# Fitting a minibinder to an oxidoreductase subunit

The target was the beta subunit of acetoin:2,6-dichlorophenolindophenol oxidoreductase from Planctomycetota, or possibly one domain of it. The site consisted of a largely hydrophobic beta strand with helices and loops around it.

Target sequence: MVLRTEGGVGRCIAAHHSKSLEPWLVNIPGLYVVMPSTPYDAKGLLKAAIRSDNPVVFIEHKATYGQLGAVPNEDYIIPLGKADVKREGSDVTIVSYSRMAMTALEAAEKLAADGINAEVVDLRTVKPMDIDTVAASVKKTSKLVTLCESFAMCGVGAEITRRVIDYKFSDGKSGFDCLKAAPVNLAAKDVPPPMSEPLENASIPTVDDVVSAVKKMMA

The starting minibinder, 64 residues long: GWVIIVHMEDDITDEEMAELRRVVVAAAQKLVREIPQDDGRPKIIEIDAGNLANIREVARENGV

Structure prediction before any mutation:
């Protein structure tokens, strides 16, 4: 019997302050970093993580525990380093992970009401990164938004964008050749740095920030 | 293999976050250095980010 209390604060606060580990981990050679956004993905990826020859930091965010409800009893494994296209679209690619993938999906629904069909690519594994899936999406949509809870400087969003720009397709085109607008990196806004100050005041990207950035890019 | 499972949450305190970061980074660096000694048995380190006592216990157990 797994006793799981609901006792984490059930409070949904739309602009939670950023507290992120992955920027501190991705530069450790030989380490994998996995950050599922759903219980389904978490179950399948954890099985792969346990089997990995590399050590894995596996970060589950409690805000995602209720996402998508049912996890099948079936035995399944999701390979590390495989992204998931959680929403198909043709107008812009939004790449994210962890709870910001939830923010991206909500923003995509709002954008659809305005006639903009965003594709949401959930990395699921931050390192190694599934750049093939990301690049294929950008080839289709010609526009890239990266969405991260962490700060922009030397962040995962910057790495995604760099890897798209220098990606080489089999037809000889680069990811740079596919872009019709400057990529947009949405990340936590810079705040004064005392470590004891609550990062509550850090503006992690909101649904409305994503919607606004995409609309500006499409204009 | 070797897995550090972190249960992150919104309401982690600044003290918990600072200690969590230190412990997870140090443990990950230690595990990367120890890969050649891996005997094929899984090692799982599980950390509840909202529990300072748990973070500190994990640090002690793993020598970090």
């Amino acid at each position: 019997m797994v006793l799981r209390t609901e006792g984490g604060v059930g409070r949904c606060i739309a602009a939670h302050h950023s507290k992120s580990l992955e920027p501190w981990l991705v530069n450790i050679p030989g380490l994998y970093v996995v950050m599922p956004s759903t219980p389904y993905d978490a179950k399948g990826l954890l099985k792969a993580a346990i089997r990995s020859d590399n050590p894995v930091v596996f970060i589950e965010h409690k805000a995602t525990y209720g996402q998508l409800g049912a996890v099948p009893n079936e035995d399944y494994i999701i390979p590390l380093g495989k992204a998931d296209v959680k929403r198909e679209g043709s107008d812009v690619t939004i790449v994210s992970y962890s709870r910001m993938a939830m923010t991206a999906l909500e923003a995509a629904e709002k954008l659809a009401a305005d006639g903009i069909n965003a594709e949401v690519v959930d990395l699921r594994t931050v390192k190694p990164m599934d750049i093939d899936t990301v690049a294929a999406s950008v080839k289709k949509t010609s526009k890239l938004v990266t969405l991260c809870e962490s700060f922009a400087m030397c962040g995962v969003g910057a790495e995604i964008t760099r890897r798209v720009i220098d990606y080489k397709f089999s037809d000889g085109k680069s990811g740079f050749d596919c872009l019709k607008a400057a990529p947009v990196n949405l990340a936590a806004k810079d705040v004064p740095p005392p470590m004891s100050e609550p990062l509550e005041n850090a503006s992690i990207p909101t649904v409305d920030d994503v919607v606004s950035a995409v609309k500006k890019m499409m204009a | 293999g070797w897995v550090i499972i972190v249960h992150m949450e919104d309401d982690i305190t600044d003290e918990e976050m600072a200690e969590l970061r230190r412990v997870v980074v140090a443990a990950a660096q230690k595990l990367v250095r120890e890969i050649p000694q891996d005997d094929g048995r899984p090692k799982i380190i599980e950390i509840d980010a909202g529990n300072l006592a748990n973070i500190r216990e994990v640090a002690r157990e793993n020598g970090v």

All structures and binding effects here were computed rather than measured, and may be mistaken.

The binder's first strand paired with the target's through backbone hydrogen bonds, running from target Val56 to Lys62. A loop then led into the binder's first helix, which lay across target Leu21, Trp24, Leu25, Ile28 and Leu31. Each step made two substitutions in the binder and was compared with the best design so far.

## The connecting loop and the helix

The first step changed Glu9 to Ser and Ile12 to Val, and was predicted to strengthen binding. Ser9 stayed against target Lys62 but gave up the glutamate's salt bridge. Val12 only grazed target Lys19, where isoleucine had made both a packing contact and a backbone hydrogen bond. Binder Asp10 also ended up near the similarly charged target Glu149. These contacts did not explain the gain, but both substitutions were carried forward.

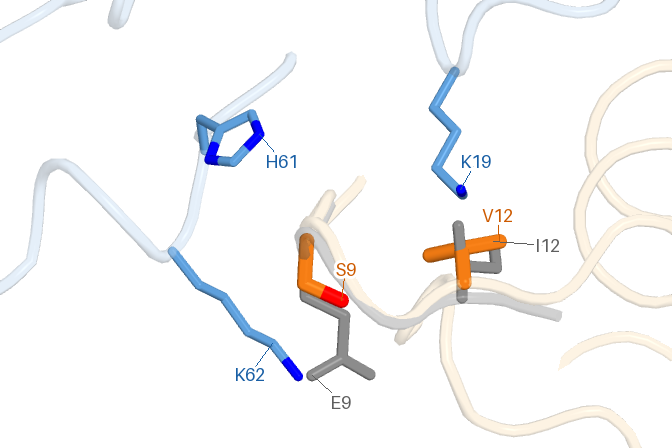
Glu9 to Ser and Ile12 to Val, with old side chains in gray, new ones in orange, and target Lys19, His61 and Lys62 in blue. Dashes in these pictures mark polar contacts in a single prediction; some don't hold up in repeat predictions, and the text doesn't count them.

Changing Arg21 to Pro and Val32 to Ile gave a design inferior by the score. Pro21 still met target Leu21 and Trp24, but Ile32 only brushed target Ile28, Leu31 and Pro55, against which valine had rested. Binder Met17 also lost target Leu21. Proline cannot donate a helical backbone hydrogen bond, so it may have distorted the helix. Neither substitution was kept.

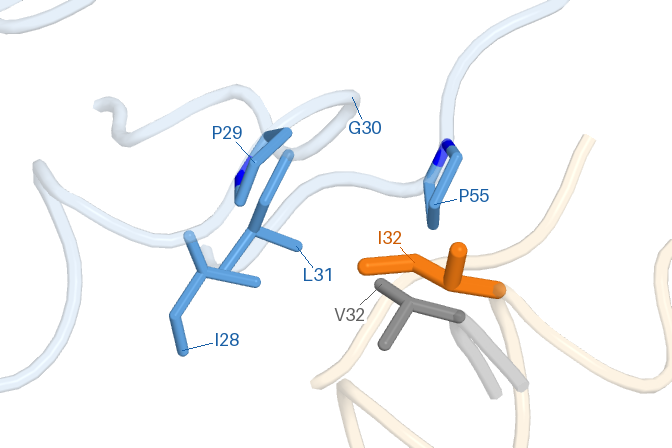
Val32 to Ile, beside target Ile28, Pro29, Gly30, Leu31 and Pro55.

## The paired strands

With Gly1 to Trp and Ile4 to Tyr, the binder was far less likely to bind, by the model. Trp1 exchanged a backbone hydrogen bond with target Ile50 for contacts along target Asp53 to Pro55, while binder Val32 lost that proline. Tyr4 preserved the strand pairing and the contact with target Val57. The added bulk may have displaced the helix, and the pair was dropped.

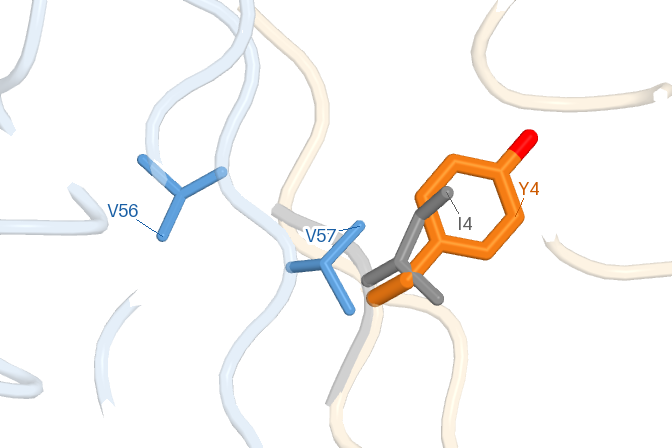
Ile4 to Tyr, next to target Val56 and Val57.

Gly1 to Arg with Val6 to Lys was predicted to weaken binding greatly. Gly1 had bonded to target Ile50, and Val6 had nestled against target Leu21 and Ile59. The variant could not be placed reliably, so its contacts were unknown, and it was discarded. One plausible cause was the cost of burying a charged lysine among hydrophobic side chains.

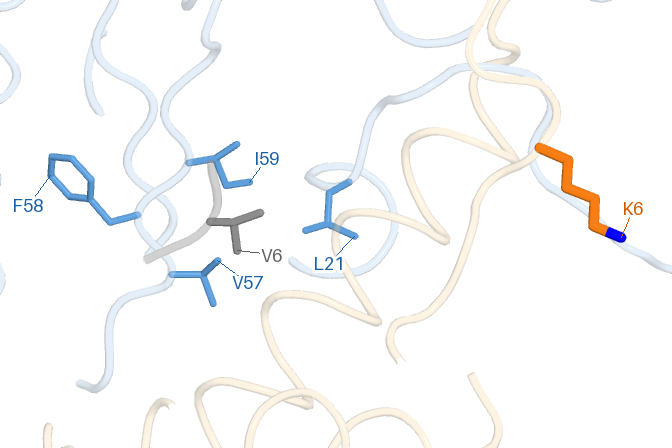
Val6 to Lys, overlaid on the earlier design's pose, with target Leu21, Val57, Phe58 and Ile59.

Ile5 to Val and Leu31 to Phe left the score about level and were not adopted. The shorter Val5 touched target Phe58 instead of Leu46, while Phe31 lay on target Pro55 as leucine had. Both positions apparently accepted another hydrophobic shape.

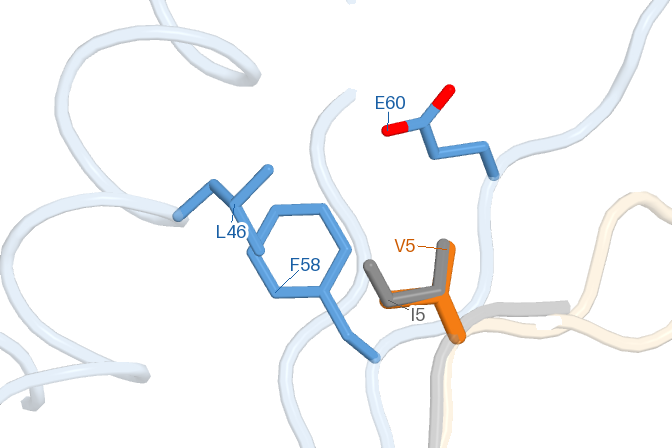
Ile5 to Val, among target Leu46, Phe58 and Glu60.

Next came His7 to Tyr and Val12 to Asp, a pair inferior by the score. Tyr7 leaned on target Glu60 but lacked histidine's hydrogen bond to target Tyr65. Asp12 made a backbone hydrogen bond to target Lys19, and packing shifted along the strand. The missing bond to Tyr65 may have mattered, and the earlier residues stayed.

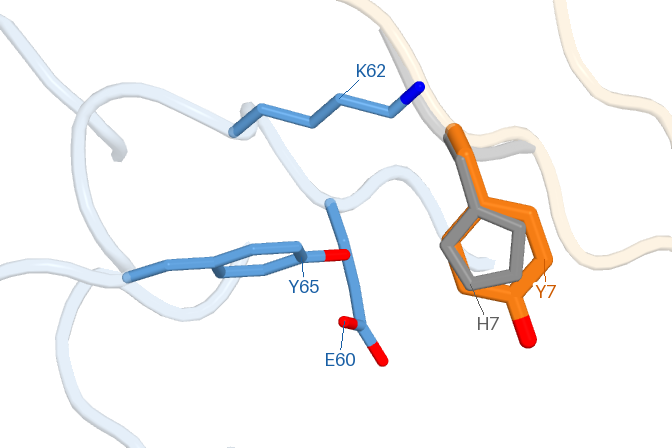
His7 to Tyr, near target Glu60, Lys62 and Tyr65.

Trp2 to Gln and Ile35 to Ala made the design more likely to bind, by the model. Gln2 kept the backbone bond to target Val56 and rested on target Pro55, a contact tryptophan had made at the start but no longer held. Neither residue at position 35 touched the target consistently. The gain could have come from the restored contact or from effects within the binder. This became the best design so far.

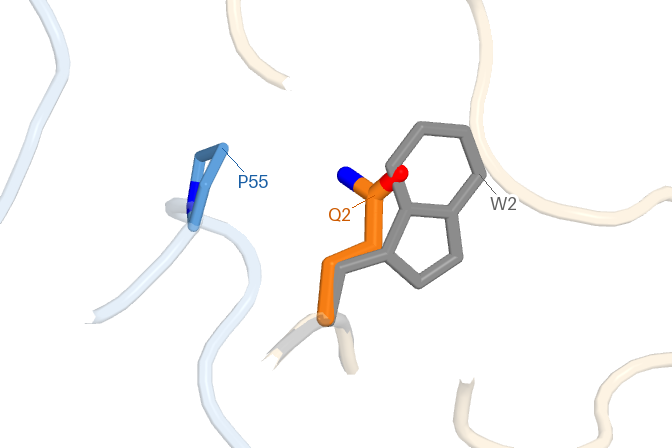
Trp2 to Gln, beside target Pro55.

## Where helix and strand meet the target

Predicted binding hardly moved with Val24 to Thr and Leu31 to Met, so neither was retained. Threonine, close to valine in shape, still sat against target Leu25 and Val57, and the flexible methionine still reached target Pro55.

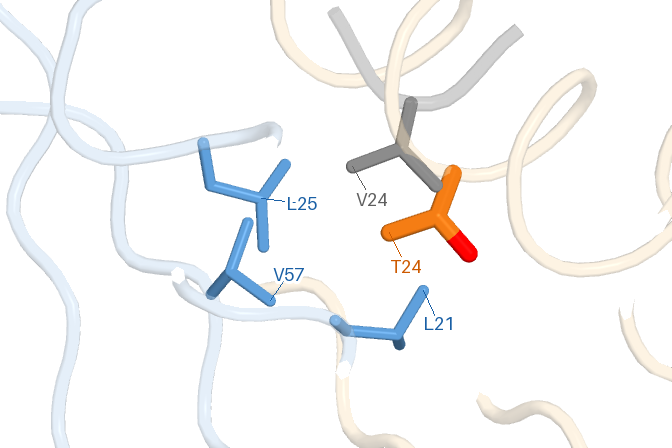
Val24 to Thr, with target Leu21, Leu25 and Val57.

Pairing Val24 to Thr with Gln29 to Glu also scored about the same and was not kept. This time Thr24 touched target Leu21 and Leu25 rather than Leu25 and Val57. Glu29 lay against target Ile28 just as glutamine had, suggesting that a charge was tolerable there.

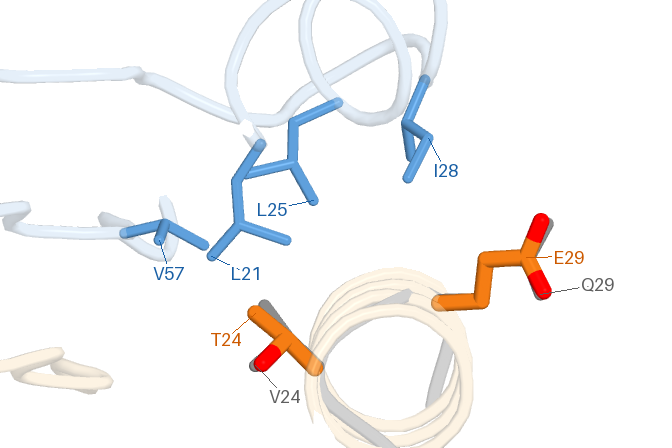
Val24 to Thr and Gln29 to Glu, facing target Leu21, Leu25, Ile28 and Val57.

The variant with Val3 to Tyr and Ile4 to Gly was far inferior by the score. Tyr3 kept target Ile50, left Ala49 and reached Leu46 and Val56. Gly4 maintained the backbone bonds, but both it and binder Val24 lost target Val57. Glycine probably left a cavity and loosened the strand, although the tyrosine may have contributed. Both were set aside.

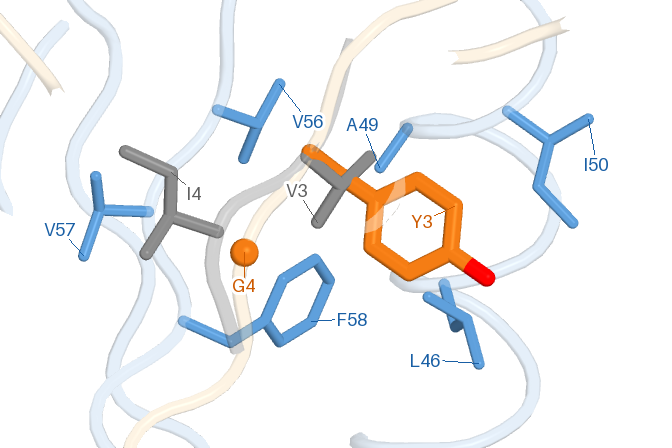
Val3 to Tyr and Ile4 to Gly, with target Leu46, Ala49, Ile50 and Val56 to Phe58.

Ser9 to Asp and Arg21 to Pro were predicted to weaken binding and went no further. Asp9 remained against target Lys62, while Pro21 kept target Leu21 and Trp24 but lost His17. As in the earlier proline variant, binder Met17 lost target Leu21 and binder Val6 lost target Ile59. The repetition suggested that proline disturbed packing well beyond its own position.

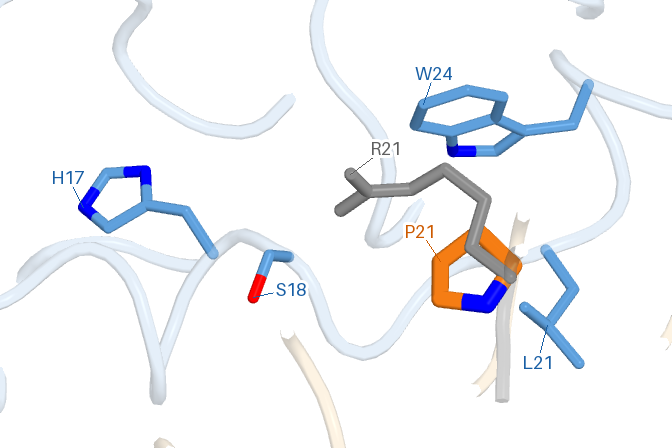
Arg21 to Pro, near target His17, Ser18, Leu21 and Trp24.

After Ile4 to Ala and Val25 to Ile, the design was less likely to bind, by the model. Ile25 settled against target Trp24, which valine had only skimmed. However, Ala4 fell short of target Val57, and binder Val6 lost target Leu21. The new helix contact apparently could not offset poorer packing on the strand, and the pair was rejected.

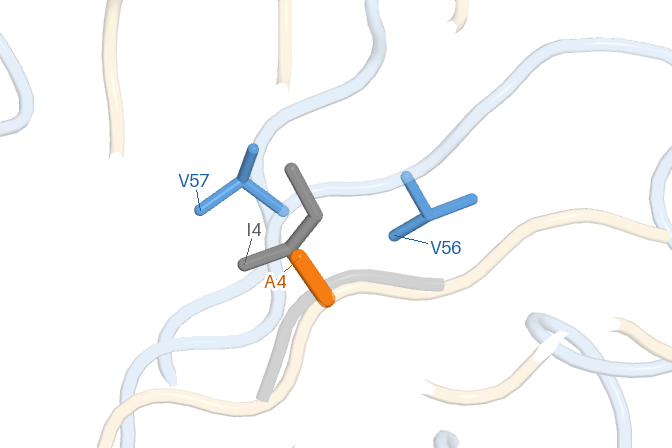
Ile4 to Ala, alongside target Val56 and Val57.

## The edges of the interface

Combining Gln29 to Glu with Leu31 to Met made little difference to the score. The new side chains preserved the contacts with target Ile28 and Pro55, respectively, and the best design so far stood.

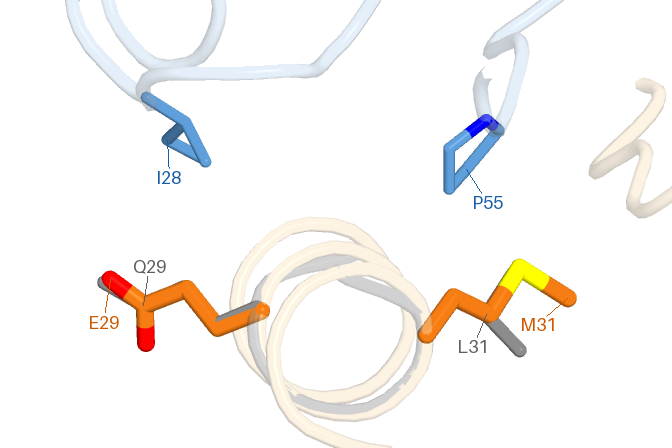
Gln29 to Glu and Leu31 to Met, with target Ile28 and Pro55.

A design carrying Leu31 to Met and Gly50 to Ser was about equally likely to bind, by the model, and was not taken forward. Met31 again met target Pro55. Ser50 formed a hydrogen bond to target Lys62, where glycine had made no lasting contact. Such a bond may bring little when water can satisfy the same groups.

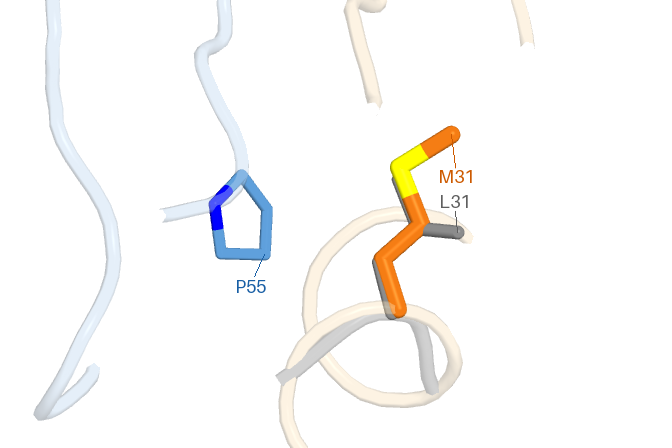
Leu31 to Met, against target Pro55.

Gln2 to Asp and Ala18 to Leu left predicted binding essentially unchanged, and neither was kept. Asp2 held the backbone bond to target Val56 but lost Pro55, while position 18 made no regular target contact in either form. This cast doubt on the Pro55 contact as the reason for the earlier gain.

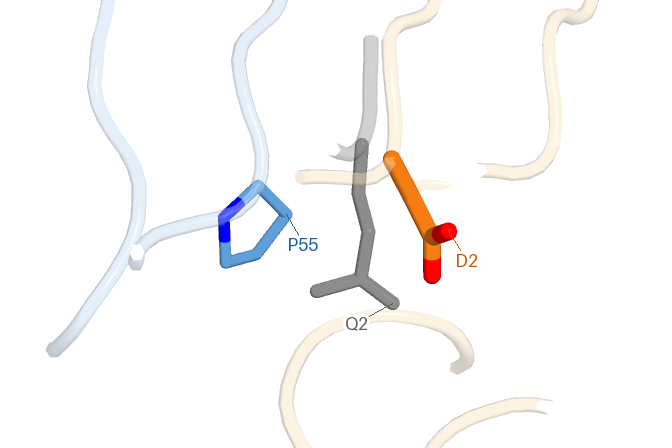
Gln2 to Asp, near target Pro55.

Asp10 to Trp with Val32 to Phe was predicted to weaken binding sharply. Trp10 lost aspartate's salt bridge to target Arg99 and scarcely reached that residue. Phe32 lay on target Pro29 and Gly30 instead of Leu31 and Pro55, and the bond from binder His7 to target Tyr65 disappeared. Lost charge pairing and excess bulk were both plausible causes, and the variant was dropped.

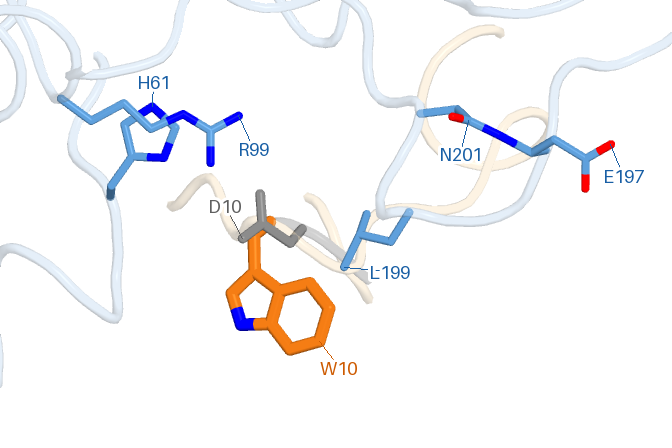
Asp10 to Trp, with target His61, Arg99, Glu197, Leu199 and Asn201.

## The whole interface

The best design overall carried Trp2 to Gln, Glu9 to Ser, Ile12 to Val and Ile35 to Ala. It was superior to the start by the score, and its interface was predicted with confidence.

Final sequence: GQVIIVHMSDDVTDEEMAELRRVVVAAAQKLVREAPQDDGRPKIIEIDAGNLANIREVARENGV

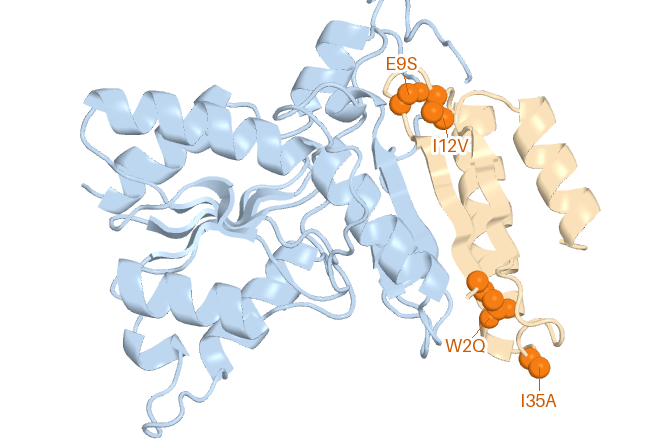
The final complex, with the target in pale blue, the binder in pale orange and the side chains that differ from the start as orange spheres.

Because substitutions came in pairs, preferences at single positions remained inferences. The predictions favored a binder strand paired with target Val56 to Lys62 through positions 2, 4, 6 and 8. Medium-sized, branched hydrophobic residues suited its middle, with Ile4 on target Val57 and Val6 on target Leu21 and Ile59. Beside it, they favored an unbroken helix covering the target's hydrophobic surface with Met17, Leu20, Arg21, Val24 and a compact Val32. They also favored keeping His7 to bond with target Tyr65 and an acidic Asp10 to pair with target Arg99.

Binder positions 5, 24, 29 and 31 tolerated similar side chains, and position 2 accepted glutamine or aspartate. The predictions argued against proline at 21, lysine at 6, an aromatic or tiny residue at 4, and bulky replacements at 1, 3, 10 and 32.